The surface this nanobody covers has two parts: a helical stretch that mixes charged and oily side chains, and the edge of a neighbouring beta strand. It belongs to a YCII-related domain-containing protein from Bacteroidota. Nothing here has been measured; every structure and outcome is a prediction.

The target: MTQYLVTGTDFTTEGALDHRMAIRPQHIDMMKNLKESGNFLLGGAFLDEQGIMRGSSLVLQFETESDLQKWMSEEPYILNKVWETVDVKQYKIAQI

The starting nanobody: EVQLVESGGRLVRTGGSLRLSCAASGYTSDNAIVGWFRQAPGKEREVVAAILWKNGNTWYADSVKGRFTISRDNAKNTVYLQMNSLKPEDTAVYYCARIDFGKSGSSWTQRGFYWGQGTQVTVSS

This is the structural model for those sequences.
């Protein structure tokens, strides 16, 4: 499988955290489904200096680029504008 | 700049069918996700269906699976939502949305997120 680093950055506007938290159950369900199929390796939230979630970092893997694009088309944080911007880079986890 | 225009919303009876259209104009990316969203009175906007423009892969919310079909027409730069077996709870303003991505080497970057003005669907008993 090919690994990808996904970086999602939340909006900085008022209500961004509340919106993230409202959609988060759907996002977590998506991540659980990806984990069951072997497509989820690691994920977490970026925190600001007050410990508030402001974005996400995910390491995912897929057999094909088409499978990656399918996930992108289904991801609740993309579809519901929790993330203001999304960046996806091909990635390789270091073996240590 | 992308503009999206929805059409086809109207009043239908329970069990009826309706087809919505979303026409895009302006410069659009082949690396796009096009979706239908809906907002019922007093509720938050929710995603209903999405299609990956390049290869036609689709996704559906559980509440509409088996009843709604999203499709595309590349020549018309248009996305459709076929809605069958309509229920009163499908009553909402339906919005088309398009999420454009750029690809640079092996990177994907969101370049834009565009909405239409919405079209009203009302399902009566």
């Amino acid at each position: 499988m090919t690994q990808y680093l996904v970086t999602g950055t939340d909006f900085t506007t008022e209500g961004a955290l509340d919106h993230r938290m409202a959609i988060r159950p759907q996002h977590i369900d998506m991540m659980k489904n990806l984990k069951e199929s072997g497509n989820f390796l690691l994920g977490g939230a970026f925190l600001d200096e007050q410990g508030i979630m402001r974005g996400s970092s995910l390491v995912l893997q897929f057999e094909t680029e088409s499978d990656l694009q399918k996930w992108m088309s289904e991801e609740p944080y993309i579809l519901n504008k929790v993330w203001e911007t999304v960046d996806v880079k091909q990635y390789k986890i270091a073996q240590i | 700049e992308v503009q999206l225009v929805e059409s086809g919303g109207r009043l239908v009876r329970t069990g009826g069918s309706l087809r919505l259209s979303c026409a895009a104009s302006g410069y659009t990316s082949d690396n796009a996700i096009v979706g239908w969203f809906r907002q019922a009175p007093g509720k938050e906007r929710e995603v209903v269906a999405a299609i990956l423009w390049k290869n036609g892969n689709t996704w559906y919310a559980d509440s509409v699976k088996g009843r709604f079909t999203i499709s595309r027409d590349n020549a018309k730069n248009t996305v459709y939502l076929q809605m069958n077996s309509l229920k009163p709870e499908d009553t909402a303003v339906y919005y088309c949305a398009r999420i454009d991505f750029g690809k640079s080497g092996s990177s994907w970057t969101q370049r834009g997120f565009y909405w239409g003005q919405g079209t009203q669907v009302t399902v009566s008993s």

Residues are numbered sequentially along each chain, not by an antibody scheme. Each variant adds mutations to the running best, initially the starting nanobody.

Does N31R/F101A/S106M increase binding, decrease it or leave it unchanged? N31 in CDR1 grazes target Q69, while in CDR3, F101 rests on target M72 and S106 on target Q90. Predicted binding decreases, and the variant cannot be placed reliably on the target. Losing the aromatic ring at 101 is a plausible cause, though the mutations can't be separated.

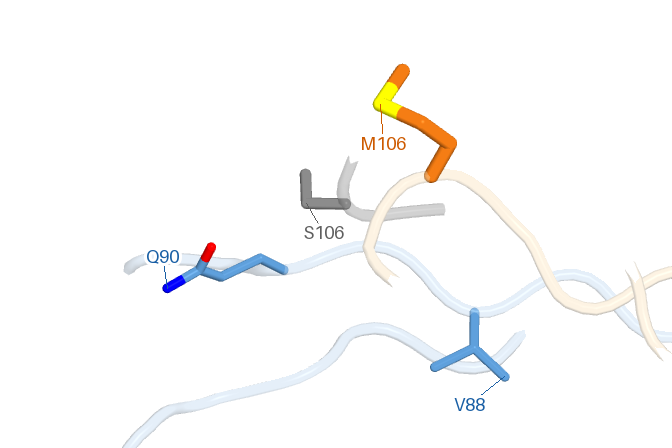
S106M overlaid on the earlier pose, with the old side chain gray, the new one orange, and target V88 and Q90 blue. Here and below, any dashes link polar atoms that lie close in one sampled model; a bond that most other predictions lack is treated as absent in the text.

Is I99S/S107D/F113D an improvement? These CDR3 positions lie near target I78, against K89, and against L79 and K81, respectively. No, it's a predicted step backward, with no trustworthy bound structure. Making the hydrophobic positions polar may undermine the packing around target I78 and L79.

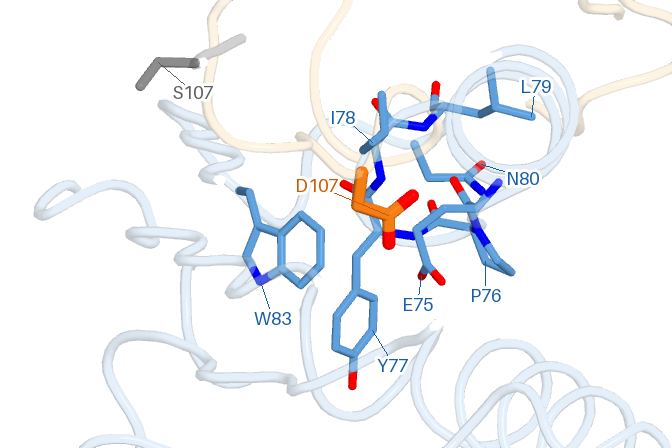
S107D overlaid on the earlier pose, with target E75 through N80 and W83.

Would F101V alone strengthen, weaken or preserve binding? It replaces the ring on target M72 with a short, branched side chain. It weakens binding, by this estimate. The binder's position becomes uncertain, perhaps because valine is too short to fill the space.

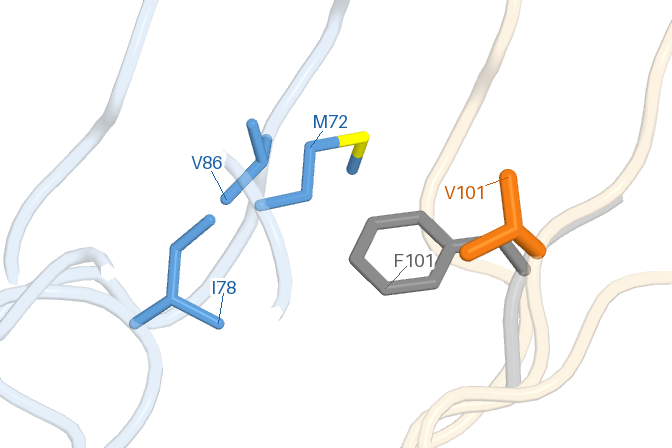
F101V beside target M72, I78 and V86.

Does binding rise, fall or hold with F101W, which enlarges that same ring on target M72? It is predicted to rise, and this variant becomes the running best. Tryptophan keeps M72 and also reaches target I78 and V86. Its broader face probably helps by bridging hydrophobic residues of the helical region and the strand.

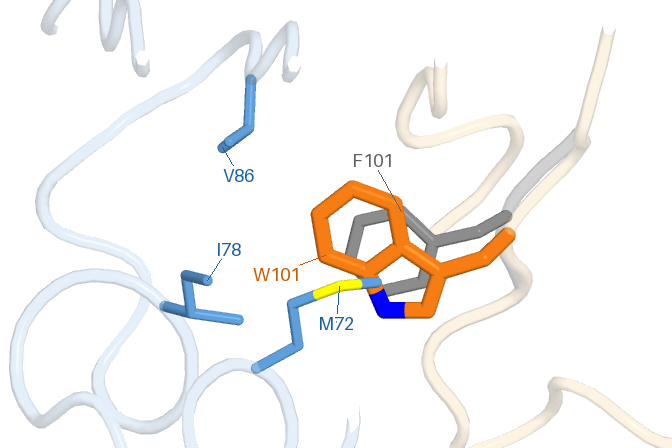
F101W beside target M72, I78 and V86.

Does S107N/W108F/Q110L improve on that? In CDR3, S107 now brushes target V88 and K89. W108 lies against target E65, L68, M72 and V88, and Q110 against V86, with their backbones hydrogen-bonded to those of V88 and V86, respectively. Yes, it's a large predicted improvement, and all three mutations join the running best.

The backbone pairing survives. N107 settles against target K89 and hydrogen-bonds to the backbone of Q90, F108 contacts target E65, L68, Q69 and M72, and L110 gives target V86 a nonpolar partner. Each could contribute, but this variant can't divide the credit.

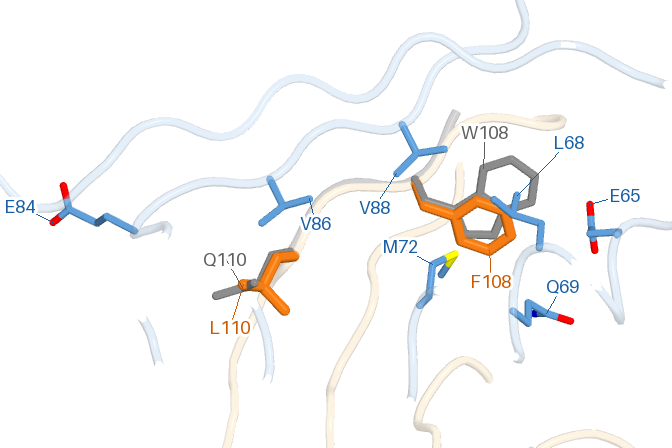
W108F/Q110L among target E65, L68, Q69, M72, V86 and V88.

What is the best estimate for W59N? This CDR2 tryptophan now lies across target Q69 and K70. Binding is expected to weaken. Asparagine keeps K70 and hydrogen-bonds to target S73, but loses Q69, and the binder's framework W115 loses its hold on target L79. A small amide apparently can't replace a broad ring lying along those long side chains.

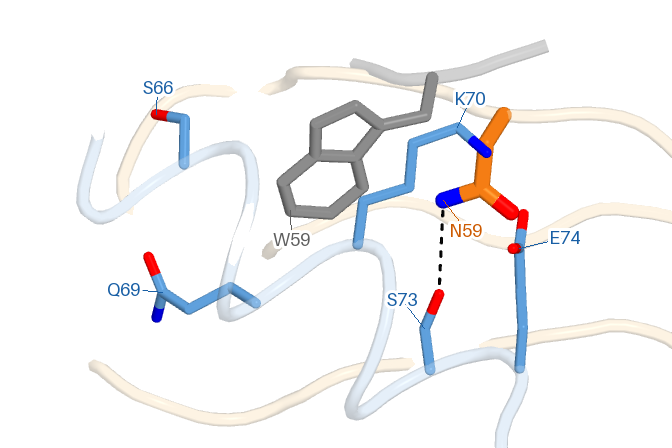
W59N with target S66, Q69, K70, S73 and E74.

Which way does W59E/F108R/T109F move binding? W59 covers target Q69 and K70, F108 nestles among target E65, L68, Q69 and M72, and its neighbour T109 hydrogen-bonds to target D87. Predicted binding drops sharply. R108 forms a salt bridge with E65, but the binder's K103 loses its own. F109 touches D87 without the hydrogen bond, and E59 hardly reaches the target. The new charge pair seems merely to replace an old one while other contacts are lost.

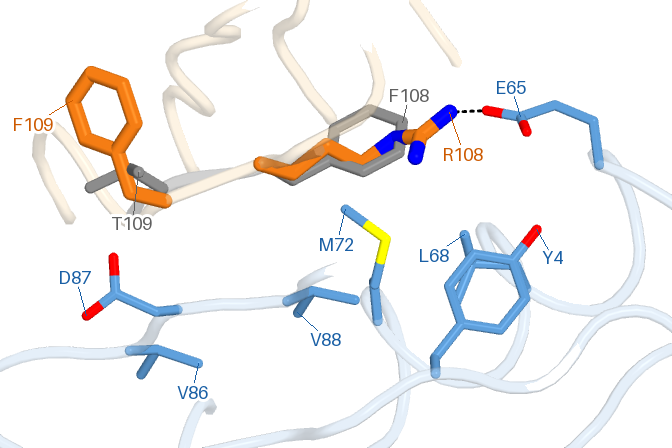
F108R/T109F with target E65, L68, M72, D87 and V88.

Is L52T/N57V/L110Q better than the running best? In CDR2, L52 touches target Q69 and N57 skims S66, while L110 sits on target V86. No, it is predicted to be worse. The mutated positions keep their partners, but the binder's W115 leaves target L79. The return to glutamine hints that leucine matters at 110, although the CDR2 mutations could also be responsible.

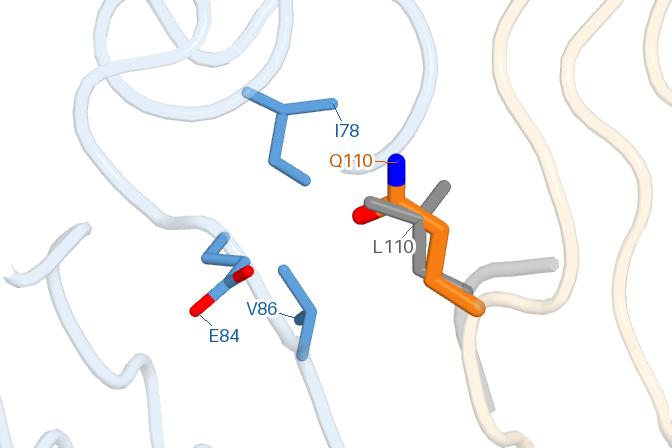
L110Q near target I78, E84 and V86.

Would L110I strengthen, weaken or preserve binding? It swaps the leucine on target V86 for its isomer. It weakens binding, by this estimate. Isoleucine retains both the packing and the backbone bond to V86, and even adds target T85, so the contacts don't explain the loss. Branching closer to the backbone may fit less comfortably.

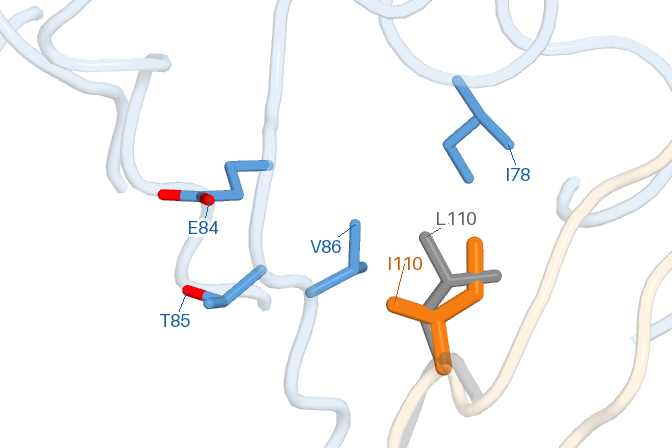
L110I near target I78, E84, T85 and V86.

Does W101L raise binding, lower it or leave it alone? The tryptophan spans target M72, I78 and V86. Computed binding falls a long way. Leucine reaches only M72, and the binder's F108 loses its own contact with that methionine. As with valine earlier, being hydrophobic seems insufficient without the reach of a large ring.

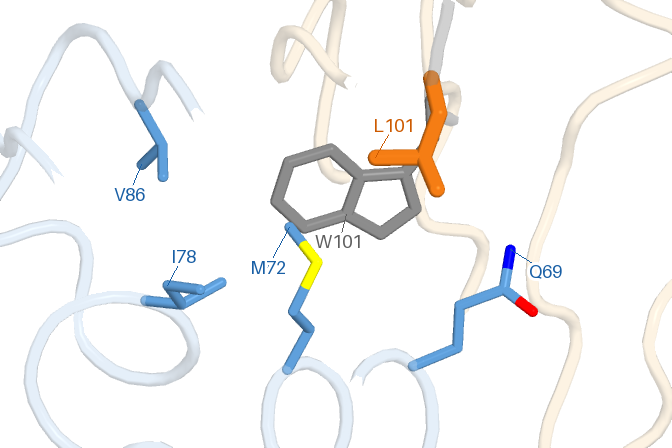
W101L with target Q69, M72, I78 and V86.

Is N57S an improvement? The asparagine makes only glancing contact with target S66. No, it's predicted to be on par, so the running best keeps N57. Serine finds no lasting partner on the target, and there was probably little to lose here.

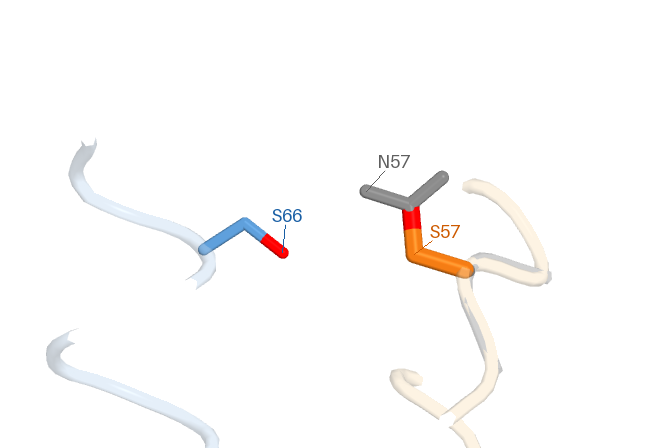
N57S near target S66.

How would W101Y/N107S/F108W affect binding? W101 covers target M72, I78 and V86, N107 engages target K89 and the Q90 backbone, and F108 sits against the target helix. The estimate is much weaker binding. Y101 holds only M72, S107 lacks the hydrogen bond, and W108 gains target V88 but gives up L68 and Q69. Tyrosine's reduced reach resembles leucine's, though the two reversions may share the blame.

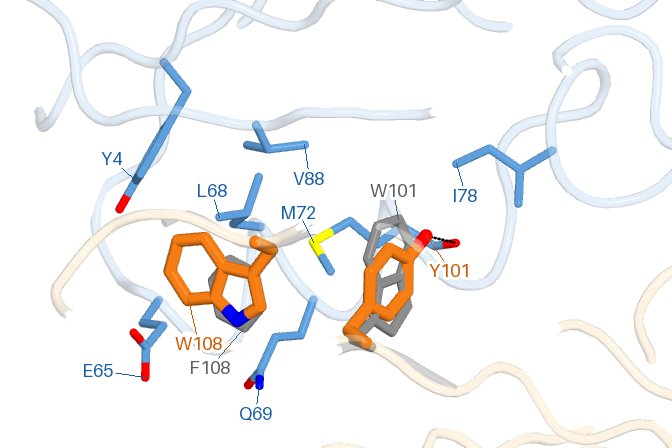
W101Y/F108W among target E65, L68, Q69, M72, I78 and V88.

Does binding go up, go down or stay level with W59R, which puts a positive charge in place of the ring on target Q69 and K70? It goes down in the prediction. Arginine touches target S66 and K70 and hydrogen-bonds to the S66 backbone, but loses Q69. Again, a new hydrogen bond appears not to repay the loss of a flat packing surface.

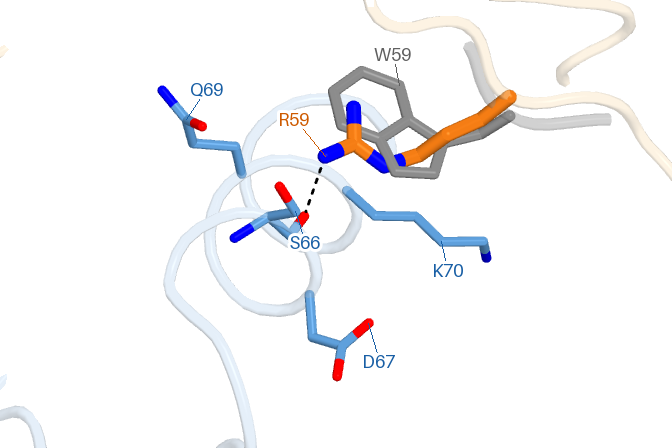
W59R with target S66, D67, Q69 and K70.

Does W59E, a negative charge in place of the same ring on target Q69 and K70, beat the running best? No, it's a big predicted step backward. Glutamate forms a salt bridge with K70 but also sits near target E74, where repulsion may offset the gain. The binder's I33, E44 and V47 lose contacts too, suggesting a wider disturbance.

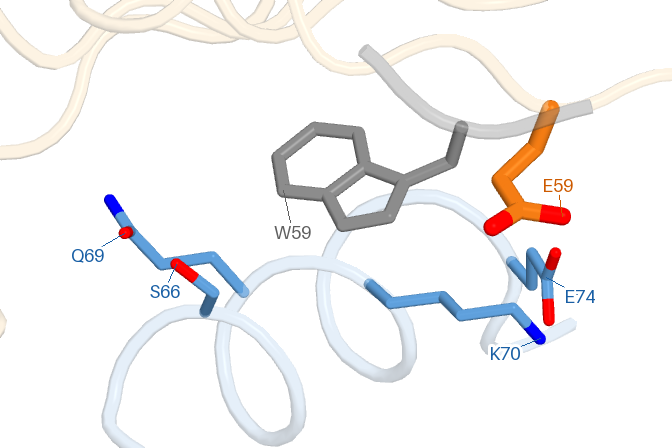
W59E with target S66, Q69, K70 and E74.

Would L52D/I99V/S106Y tighten, loosen or preserve binding? L52 leans on target Q69, I99 now on S73, and S106 on Q90. It loosens binding, by this estimate. Tyrosine keeps Q90, but D52 scarcely meets Q69 and V99 has no persistent target contact. Thinner packing against the helix is a likely explanation.

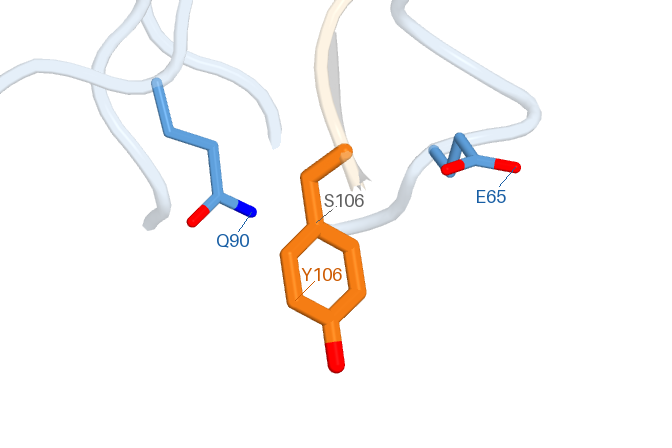
S106Y with target E65 and Q90.

What does N57Y/W59G/K103R do to binding? N57 grazes target S66, W59 covers Q69 and K70, and K103 in CDR3 pairs with target E65. Predicted binding decreases greatly. Y57 lies against S66 and K70 and R103 keeps the salt bridge, but G59 offers no steady contact, and the binder's framework E44 and V47 lose target Q26 and E74. Given the single mutations at 59, the missing tryptophan is the leading suspect.

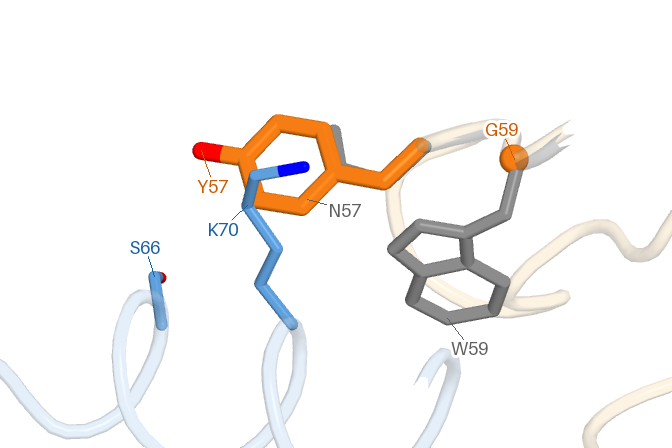
N57Y/W59G with target S66 and K70, the earlier binder overlaid on the new pose.

Is L110D a step forward? The leucine rests on target V86 and pairs with its backbone. No, it is predicted to be far worse. Aspartate keeps these contacts, touches target T85 and adds a hydrogen bond to the V86 backbone, while the binder's W115 loses target L79. Drawing a charge out of water to sit beside valine probably costs more than the new bond returns.

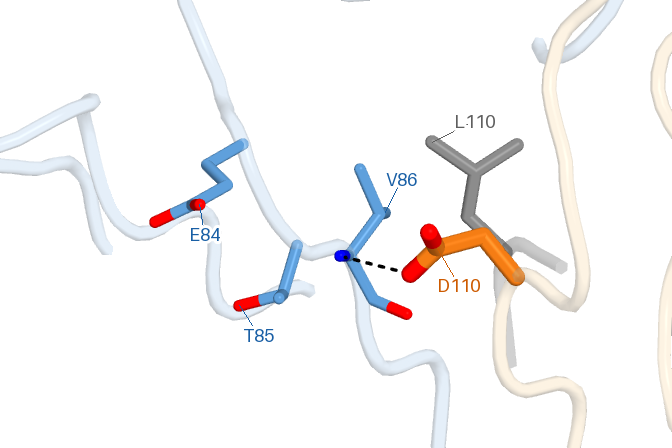
L110D beside target E84, T85 and V86.

Should S106P/N107D/F108W strengthen, weaken or preserve binding? S106 and N107 run along target Q90 and K89, while F108 contacts target E65, L68, Q69 and M72. Binding is expected to weaken. P106 and D107 keep their predecessors' contacts, including the hydrogen bond, and W108 trades L68 for target V88. Phenylalanine may suit this spot better, but proline's rigidity or the added charge could matter too.

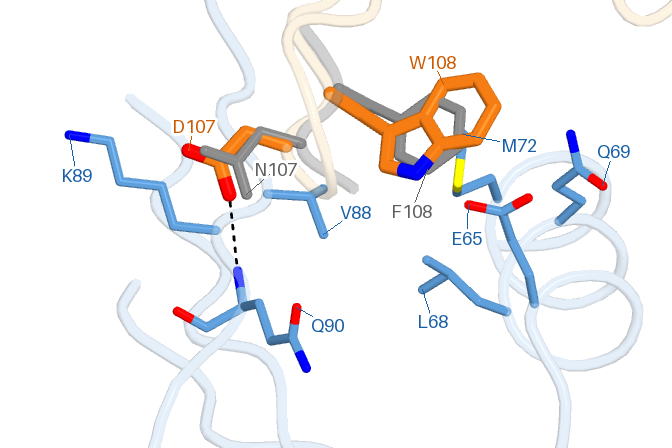
N107D/F108W with target E65, L68, Q69, M72, V88, K89 and Q90.

Is binding increased, decreased or unchanged by L52H/F108V/F113D? L52 meets target Q69, F108 sits against the helix, and F113 covers target L79 and K81, with its backbone hydrogen-bonded to K81. Predicted binding is greatly decreased, and no dependable bound arrangement emerges. Removing two aromatic rings plausibly strips away important packing, though no single mutation can be blamed.

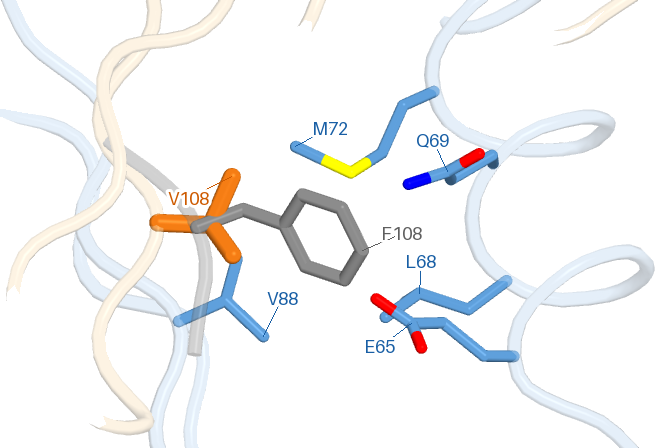
F108V with target E65, L68, Q69, M72 and V88.

The best design overall carries F101W/S107N/W108F/Q110L. It is predicted to bind far better than the starting nanobody, with moderate confidence in the modelled interface.

Its sequence: EVQLVESGGRLVRTGGSLRLSCAASGYTSDNAIVGWFRQAPGKEREVVAAILWKNGNTWYADSVKGRFTISRDNAKNTVYLQMNSLKPEDTAVYYCARIDWGKSGSNFTLRGFYWGQGTQVTVSS

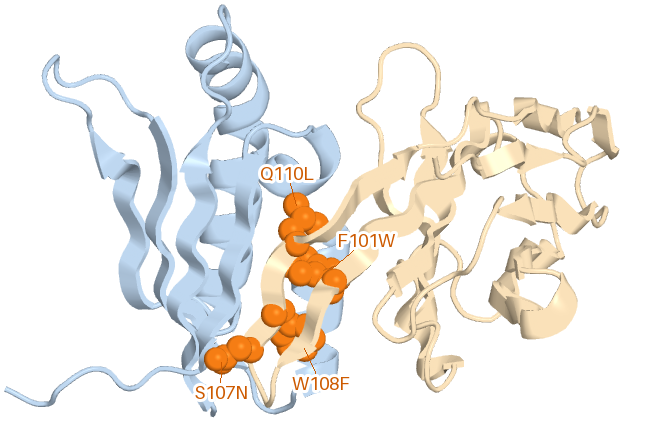
The whole complex, with the target pale blue, the nanobody pale orange and the mutated side chains as orange spheres.

So what does this target want from a binder? The predictions favor a CDR3 that pairs its backbone with target V86 and V88 while covering the hydrophobic surface beside them. Single mutations give the clearest evidence, supporting tryptophan at binder position 101 to span target M72, I78 and V86, and leucine at 110 against V86. In CDR2, they support tryptophan at 59 across target Q69 and K70.

Other preferences are less certain because they come from combined mutations. The favored binder has phenylalanine at 108 against the helix and at 113 over target L79 and K81. Around these it places polar partners: N107 for the target's Q90 backbone, T109 for target D87, and a positive charge at 103 for target E65. Binder position 57 tolerates serine as well as asparagine.

The predictions argue against shrinking 101, putting isoleucine or aspartate at 110, or exchanging the ring at 59 for a small or charged side chain. At 59 and 110, a new hydrogen bond or salt bridge never makes up for the hydrophobic side chain it replaces, so the computed results favor securing that packing first.